The target is DNA polymerase III subunit gamma/tau.

Target sequence: MKFSTREDIEAPADYVFSQVSDFASFERRALRHGAQVSRVDQNGGTPDVGTQWKIAFKFRGRNRKLDATLEEIESPVGYSVAGASDGMTIRTNVELVPLSPTRTRILVGVELRSKSFTARLVLESMKLAKTKLNKRFRARVVEFAEDIEDRYRKGG

Starting minibinder sequence: MKKKLTDDERAELERLLDKLFEEPGDDDEVEAVLDEIQAFVDEIESGDDEEFDALIKEAIKKGGEKSKIVVKFAAGLFDAVLDLFLRNQ

Predicted starting complex, target first:
């Protein structure tokens, strides 16, 4: 099951890349929302290929776990993250295409695959809501892109 | 290749799926039935992907409008996971 979208951002590709690859910011946001986030390498520096996170969060009163691995990263081109949770695999891809010195296109893709029976059951159920889920996915990417553009405009 | 489901295994899996999709409860009950299904499937050494896909799709179809509770649960889980990867706020 795949989701993909693209948005244009009025900012240079190197600036956009610095924003989308700020994984420390993602870690802080997850913590603010009550998730537990830790890097496997505990003394890790700047994230690079092979960086891994263990994420624990609650969904409707139940504890869930998500393991994430940074599999590809190249500034200012993009990155790929592979996630695994409860027999579900989640691959997120972010790609940047410079359109001009001050304009960048972001392409965001998410692919879900199941390896367990209940994950397969969840995926089949999600397909019935795919139009709604796709609309919500696009809206999140639009908000993300607008936030980057606003930050660049206010101080670059 | 895995063996085909026995008649008894198929009947029990069909019963559990029908419990989930035709008589869904609240989120806690949905989770409990999902745990029961996974425990059953982990215990048996039979069933292949094509059989499992067919059983799941038939159960969703049989649930009709009642399947919306399970669909809403699955969609909510997707949203929660999506926020961990994409949300800046």
């Amino acid at each position: 099951m795949k989701f993909s979208t693209r948005e244009d951002i009025e900012a240079p590709a190197d600036y956009v890349f610095s924003q989308v690859s700020d994984f420390a910011s993602f870690e802080r946001r997850a913590l603010r929302h009550g998730a537990q986030v830790s890097r496997v390498d505990q003394n890790g520096g700047t994230p690079d290929v092979g960086t891994q996170w263990k994420i624990a969060f609650k969904f409707r009163g139940r504890n869930r776990k998500l393991d994430a691995t940074l599999e590809e990263i190249e500034s200012p081109v993009g990155y790929s993250v592979a996630g695994a949770s409860d027999g579900m695999t989640i691959r997120t891809n972010v790609e940047l295409v410079p359109l001009s010195p001050t304009r960048t296109r972001i392409l965001v893709g998410v692919e879900l695959r199941s390896k367990s029976f209940t994950a397969r059951l969840v995926l089949e159920s999600m397909k019935l809501a795919k139009t709604k889920l796709n609309k919500r996915f696009r809206a999140r990417v639009v908000e993300f892109a607008e936030d980057i553009e606003d930050r660049y405009r206010k101080g670059g | 290749m895995k063996k085909k489901l026995t008649d008894d295994e198929r009947a029990e899996l069909e019963r559990l799926l029908d419990k989930l999709f035709e008589e869904p409860g609240d989120d806690d009950e949905v989770e409990a039935v999902l745990d029961e299904i996974q425990a059953f499937v982990d215990e048996i050494e039979s069933g292949d992907d094509e059989e499992f896909d067919a059983l799941i799709k038939e159960a969703i179809k049989k649930g009709g409008e009642k399947s919306k509770i399970v669909v809403k649960f699955a969609a909510g889980l997707f949203d929660a996971v999506l926020d961990l990867f994409l949300r800046n706020q």

Every structure here was predicted, and every binding outcome was inferred from those models rather than measured.

The first design, I37→L + V71→P, left predicted binding about unchanged from the starting sequence, which remained the parent sequence. In the binder's second helix, leucine 37 rested against target F117 as isoleucine had. In its fourth helix, proline 71 kept valine's contact with target L128 but lost S125. Proline often disrupts helices, yet this pair was tolerated.

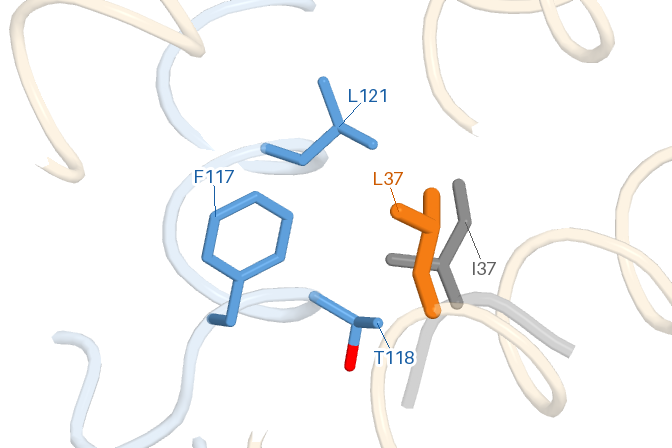
I37→L near target F117, T118 and L121, with the old side chain gray, the new one orange and target residues blue. Only one of the repeated predictions is pictured each time, with dashes for its possible hydrogen bonds; the discussion ignores those that don't recur across predictions.

V70→Y + A75→W came out behind in the prediction. Both fourth-helix side chains reached further: tyrosine 70 lay against target L121, V122 and S125, a surface valine had only grazed, and tryptophan 75 added target A129 and K132 to alanine's contact with L133. Binder L34 lost target L121, so the bulky rings may have disturbed the surrounding fit.

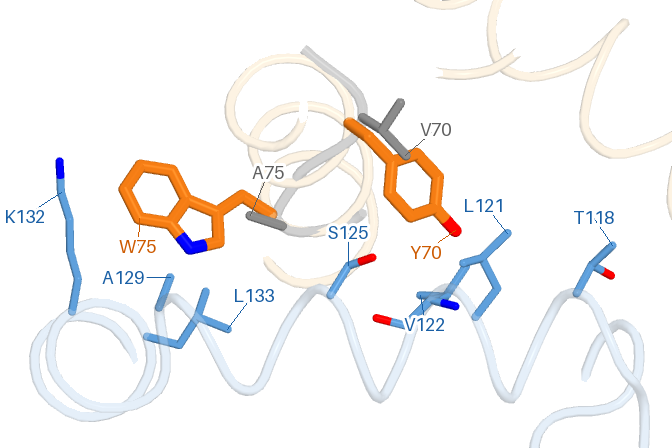
V70→Y + A75→W beside target L121, V122, S125, A129, K132 and L133.

With E31→D + Q38→E, the modelled interface held level, and the parent sequence was retained. In the second helix, aspartate 31 kept the salt bridge to target R64 and added one to R62. Glutamate 38 preserved glutamine's hydrogen bonds to the backbone and side chain of target T118. Both replacements apparently supplied the chemistry these positions already used.

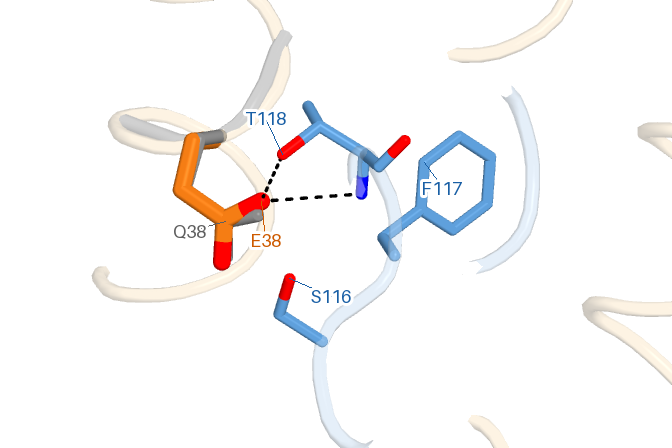
Q38→E beside target S116, F117 and T118.

I56→V + D79→E improved predicted binding and became the parent sequence. The smaller valine, in the third helix, still met target F117, R120, L121 and E124. The longer glutamate, in the fourth, kept the salt bridge to target R136 and also reached L133. Elsewhere, binder V81 gained target F57, and the backbone of binder L84 gained a hydrogen bond to target H33. The helices may have settled more closely, though neither edit can be credited alone.

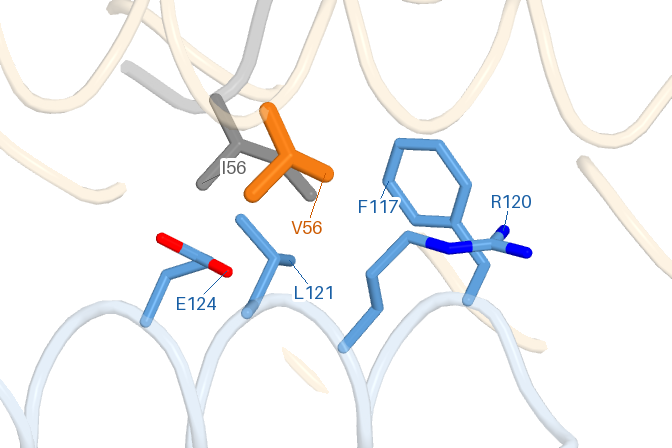
I56→V among target F117, R120, L121 and E124.

L34→F + Q38→A was computed to be unfavorable against this new parent sequence. In the second helix, phenylalanine 34 extended leucine's contact with target T118 to L121 and V122, but alanine 38 gave up the hydrogen bonds to T118. The added nonpolar contact may have been too little to offset the loss of that polar anchor.

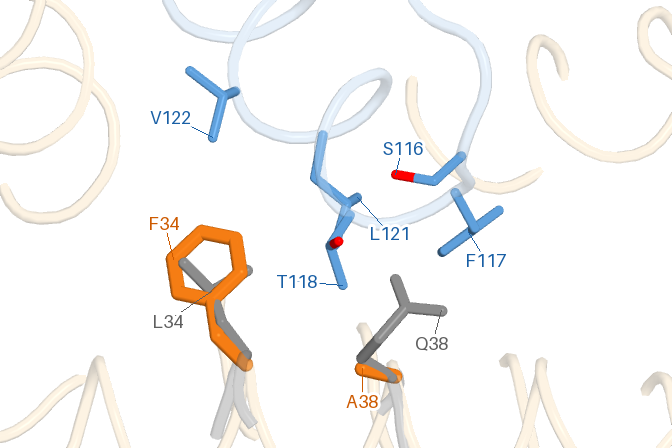
L34→F + Q38→A near target F117, T118, L121 and V122.

I37→L + F85→E gave a far poorer predicted binder. Late in the fourth helix, binder F85 had nestled among target F26, A30, I55 and L66, whereas glutamate scarcely engaged the target. Leucine 37 kept target F117 but lost T118. Since that leucine had been tolerated earlier, the likelier cause was placing a charge where a ring had covered a hydrophobic patch.

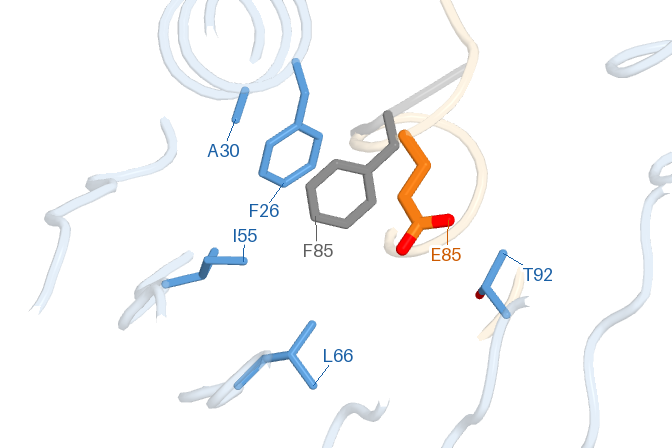
F85→E beside target F26, A30, I55 and L66.

The modelled interface deteriorated sharply with L84→H + N88→Y. Histidine 84, in the fourth helix, retained target H33 and F57 but lost A35. Tyrosine 88, in the binder's tail, leaned on target D147, which asparagine had only brushed. Binder R87 also came close to the similarly charged target R140. Repulsion and a more polar residue at 84 may have contributed, but the contacts do not fully explain so large a drop.

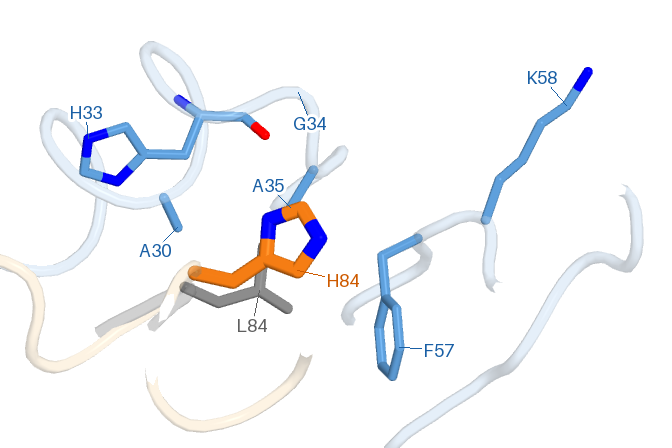
L84→H near target A30, H33, A35 and F57.

E31→R + I60→K greatly reduced predicted binding. Reversing the charge at binder position 31 replaced the salt bridge to target R64 with neighbouring positive charges, and binder D35 lost its bridge to target R62. In the third helix, lysine 60 hardly met target E124, against which isoleucine had rested. An arginine facing the target's own arginines was a plausible source of the damage.

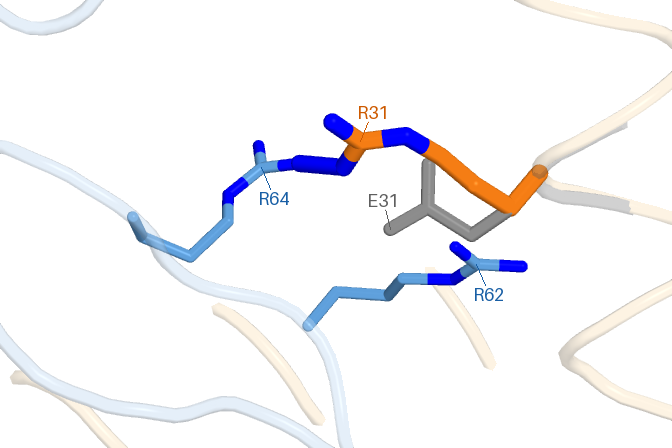
E31→R facing target R62 and R64.

K57→D + D83→N fell behind the parent sequence in the prediction. In the third helix, lysine 57 had lain against target E124, so aspartate put acid next to acid. In the fourth, asparagine 83 offered target R140 a hydrogen bond in place of a salt bridge. Either edit could have weakened the electrostatic match.

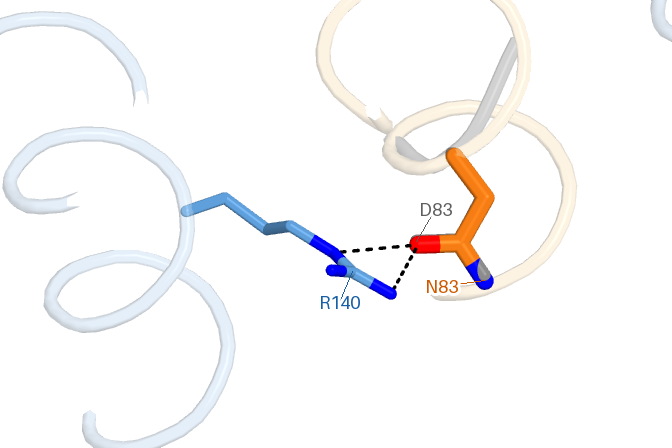
D83→N beside target R140.

Predicted binding was reduced by V71→I + F85→M. Isoleucine 71 touched target S125 and L128 just as valine had. Methionine 85 kept a backbone hydrogen bond to target R29 but lost the ring's contacts with F26, A30, I55 and L66. This suggests that hydrophobicity alone was insufficient there, and that shape also mattered.

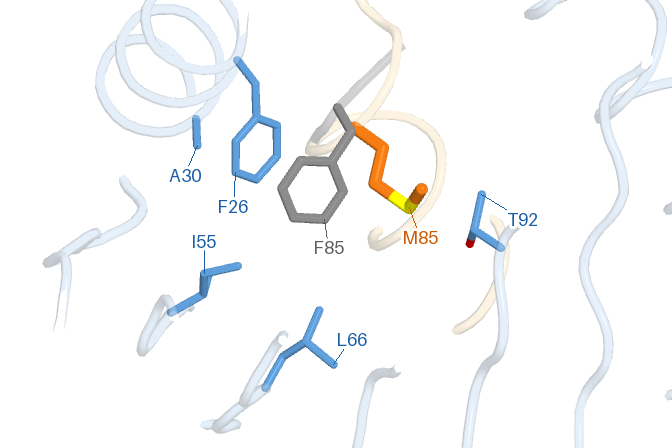
F85→M near target F26, A30, I55 and L66.

D27→P + L84→Y came out ahead in the prediction, and both edits joined the parent sequence. Proline 27, in the second helix, stayed against target R60, while binder D28 took over the salt bridge. Tyrosine 84 kept leucine's contacts with target A30, H33, A35 and F57, added G34, and hydrogen-bonded to the backbone of K58. A ring tipped with a hydroxyl plausibly suits a nonpolar site edged by backbone, although the two edits were not tested separately.

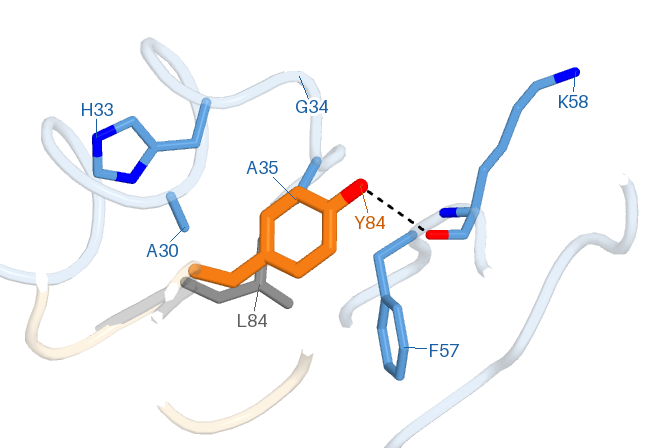
L84→Y among target H33, G34, A35, F57 and K58.

F52→W + D83→Q made a poorer predicted binder than the updated parent sequence. In the third helix, tryptophan 52 met target F117 and R120 as phenylalanine had, finding no new partner for its bulk. Glutamine 83 lost the salt bridge to target R140 and the backbone hydrogen bond to H33. As with asparagine earlier, removing this charge may have been costly.

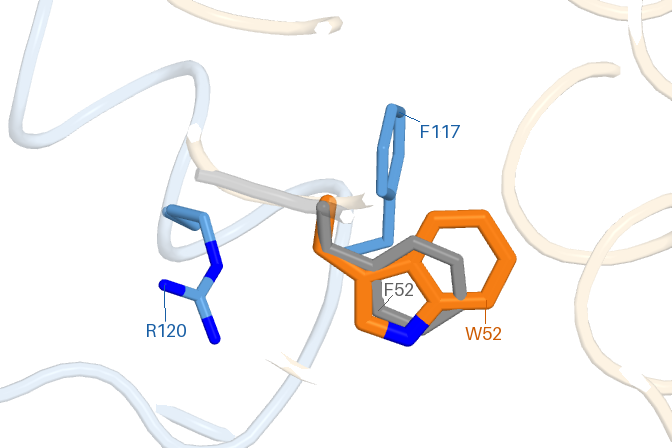
F52→W against target F117 and R120.

I60→L + A75→W was computed to be strongly unfavorable. Leucine 60 kept target E124 and traded L128 for L121 and S125. Tryptophan 75 spread beyond target L133 to K132 and R136, while its binder neighbour A74 lost target V122 and S125. This tryptophan had now appeared in two declining designs, suggesting that it crowded the fourth helix, though it had a companion edit each time.

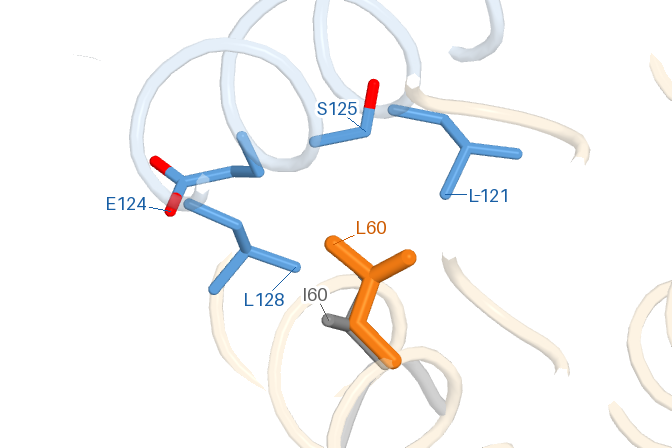
I60→L near target L121, E124, S125 and L128.

With V56→I + A74→I, the modelled interface deteriorated. The restored isoleucine 56 touched the same target residues as valine. In the fourth helix, alanine 74 had fitted against target V122, S125 and M126, and isoleucine lost S125. Binder L34 and I37 also parted from target T118, as might happen if added bulk shifted closely fitted helices. The second edit prevented a clean test of position 56.

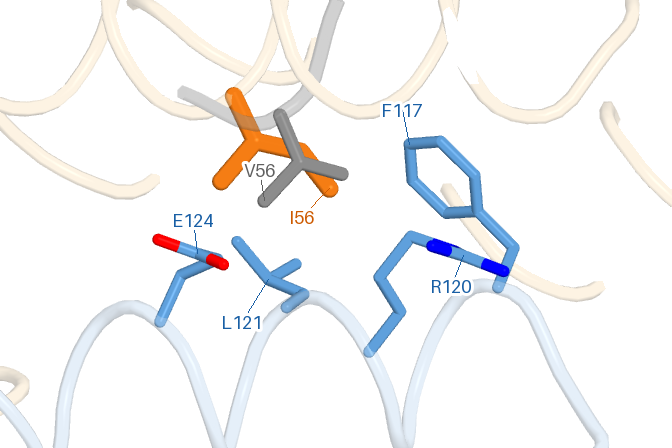
V56→I among target F117, R120, L121 and E124.

E31→Y + L34→E came out far behind in the prediction. Tyrosine 31 lay along target R60, R62 and R64 and hydrogen-bonded to the backbone of F59, but forfeited the salt bridge to R64. Glutamate 34 still touched target T118, bringing a charge to a site leucine had occupied. Losing an ion pair and partly burying an acid are both plausible costs.

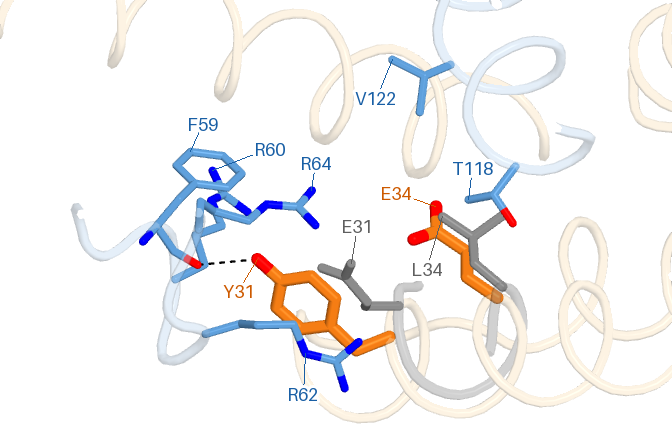
E31→Y + L34→E near target F59, R60, R62, R64 and T118.

Predicted binding dropped steeply with Q38→L + D49→E. Leucine 38 remained against target T118, but its side chain could not hydrogen-bond. In the third helix, glutamate 49 lost aspartate's salt bridge to target R120 and found no lasting partner, despite having the same charge. The behaviour of glutamate, alanine and leucine at 38 was consistent with a need for a hydrogen-bond acceptor.

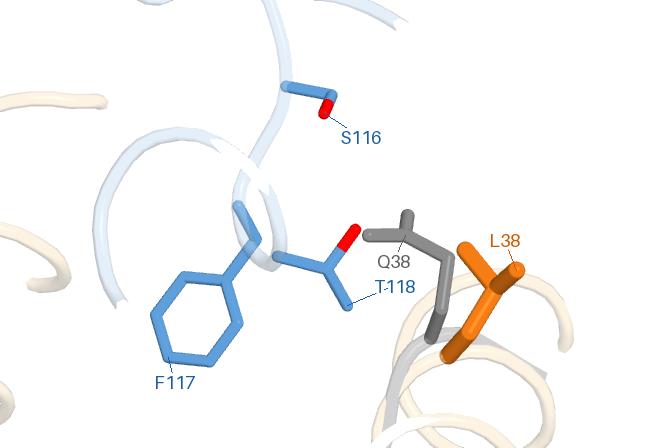
Q38→L beside target S116, F117 and T118.

F78→A + F85→Y produced a much poorer predicted binder. From the middle of the fourth helix, binder F78 had reached target F3, L112, M126 and L133. Alanine retained only M126 and L133, probably leaving a cavity. Tyrosine 85 shifted from target A30 and I55 to F26 and L66, so either aromatic site could have contributed.

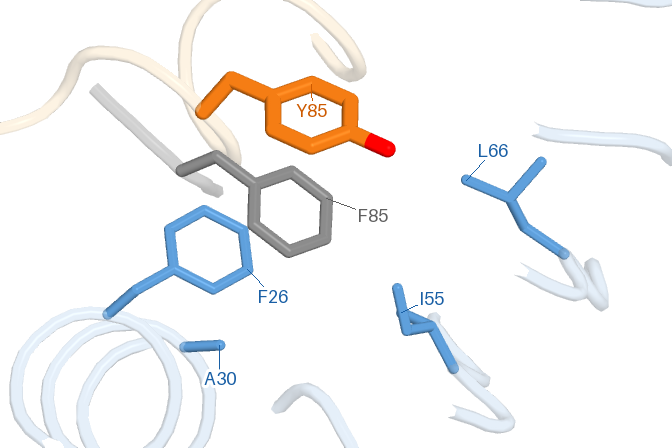
F85→Y near target F26, A30, I55 and L66.

P27→D + G76→S was computed to be highly unfavorable. Aspartate 27 regained its salt bridge to target R60, but binder D28 lost its own. In the fourth helix, serine 76 pressed against target F59, which glycine had only skimmed, and hydrogen-bonded to R60. Binder L17 and I60 lost target L121 and L128, respectively. These exchanges do not readily explain the size of the decline.

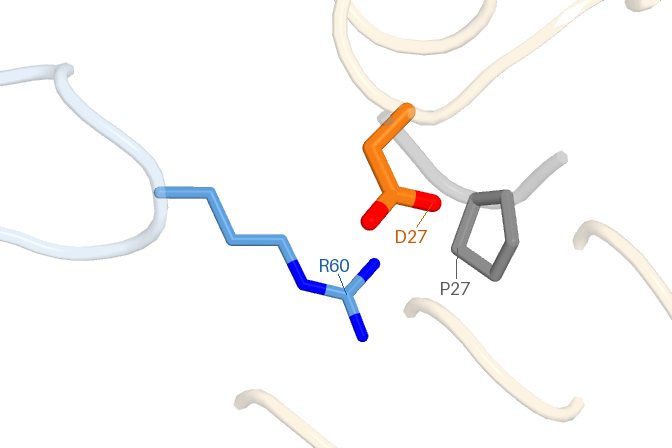
P27→D beside target R60.

The best design overall carried D27→P + I56→V + D79→E + L84→Y. It was a far better predicted binder than the starting sequence, and its interface was modelled with confidence.

Final sequence: MKKKLTDDERAELERLLDKLFEEPGDPDEVEAVLDEIQAFVDEIESGDDEEFDALVKEAIKKGGEKSKIVVKFAAGLFEAVLDYFLRNQ

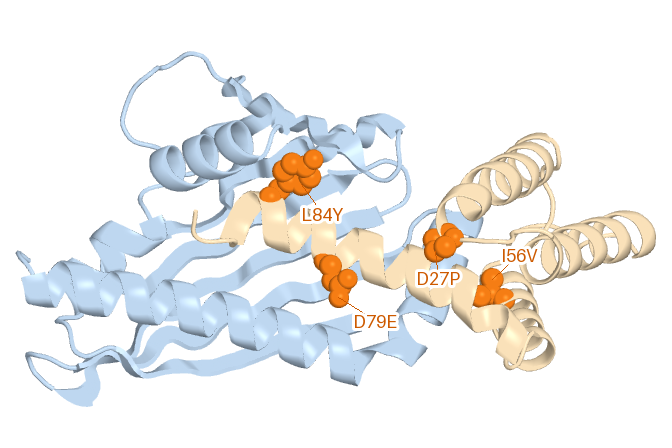
The whole final complex, with the target pale blue, the binder pale orange and side chains that differ from the start as orange spheres.

For this target, the predictions favored a snug hydrophobic interface supported by acidic residues, although paired edits make each single-position preference an inference. Binder L13, L17, L20, I37, V41, F52 and V56 covered the target surface around F117 and L121. Along the binder's fourth helix, the favored pattern was small residues at 74, 75 and 76, phenylalanines at 78 and 85 for the hydrophobic patches, and tyrosine at 84 between target H33 and F57.

Among polar contacts, the models favored a hydrogen-bond acceptor, glutamine or glutamate, at binder position 38 for target T118. They also favored acids opposite the target's arginines: binder D28, beside P27, for R60; D35 for R62; glutamate or aspartate at 31 for R64; D49 and D53 for R120; E79 for R136; and D83 for R140. They argued against pairing like charges, neutralizing 31 or 83, putting acids at 34 or 85, shrinking 78, and enlarging 74 to 76. Larger side chains often touched more of the target in designs whose predicted binding nevertheless fell.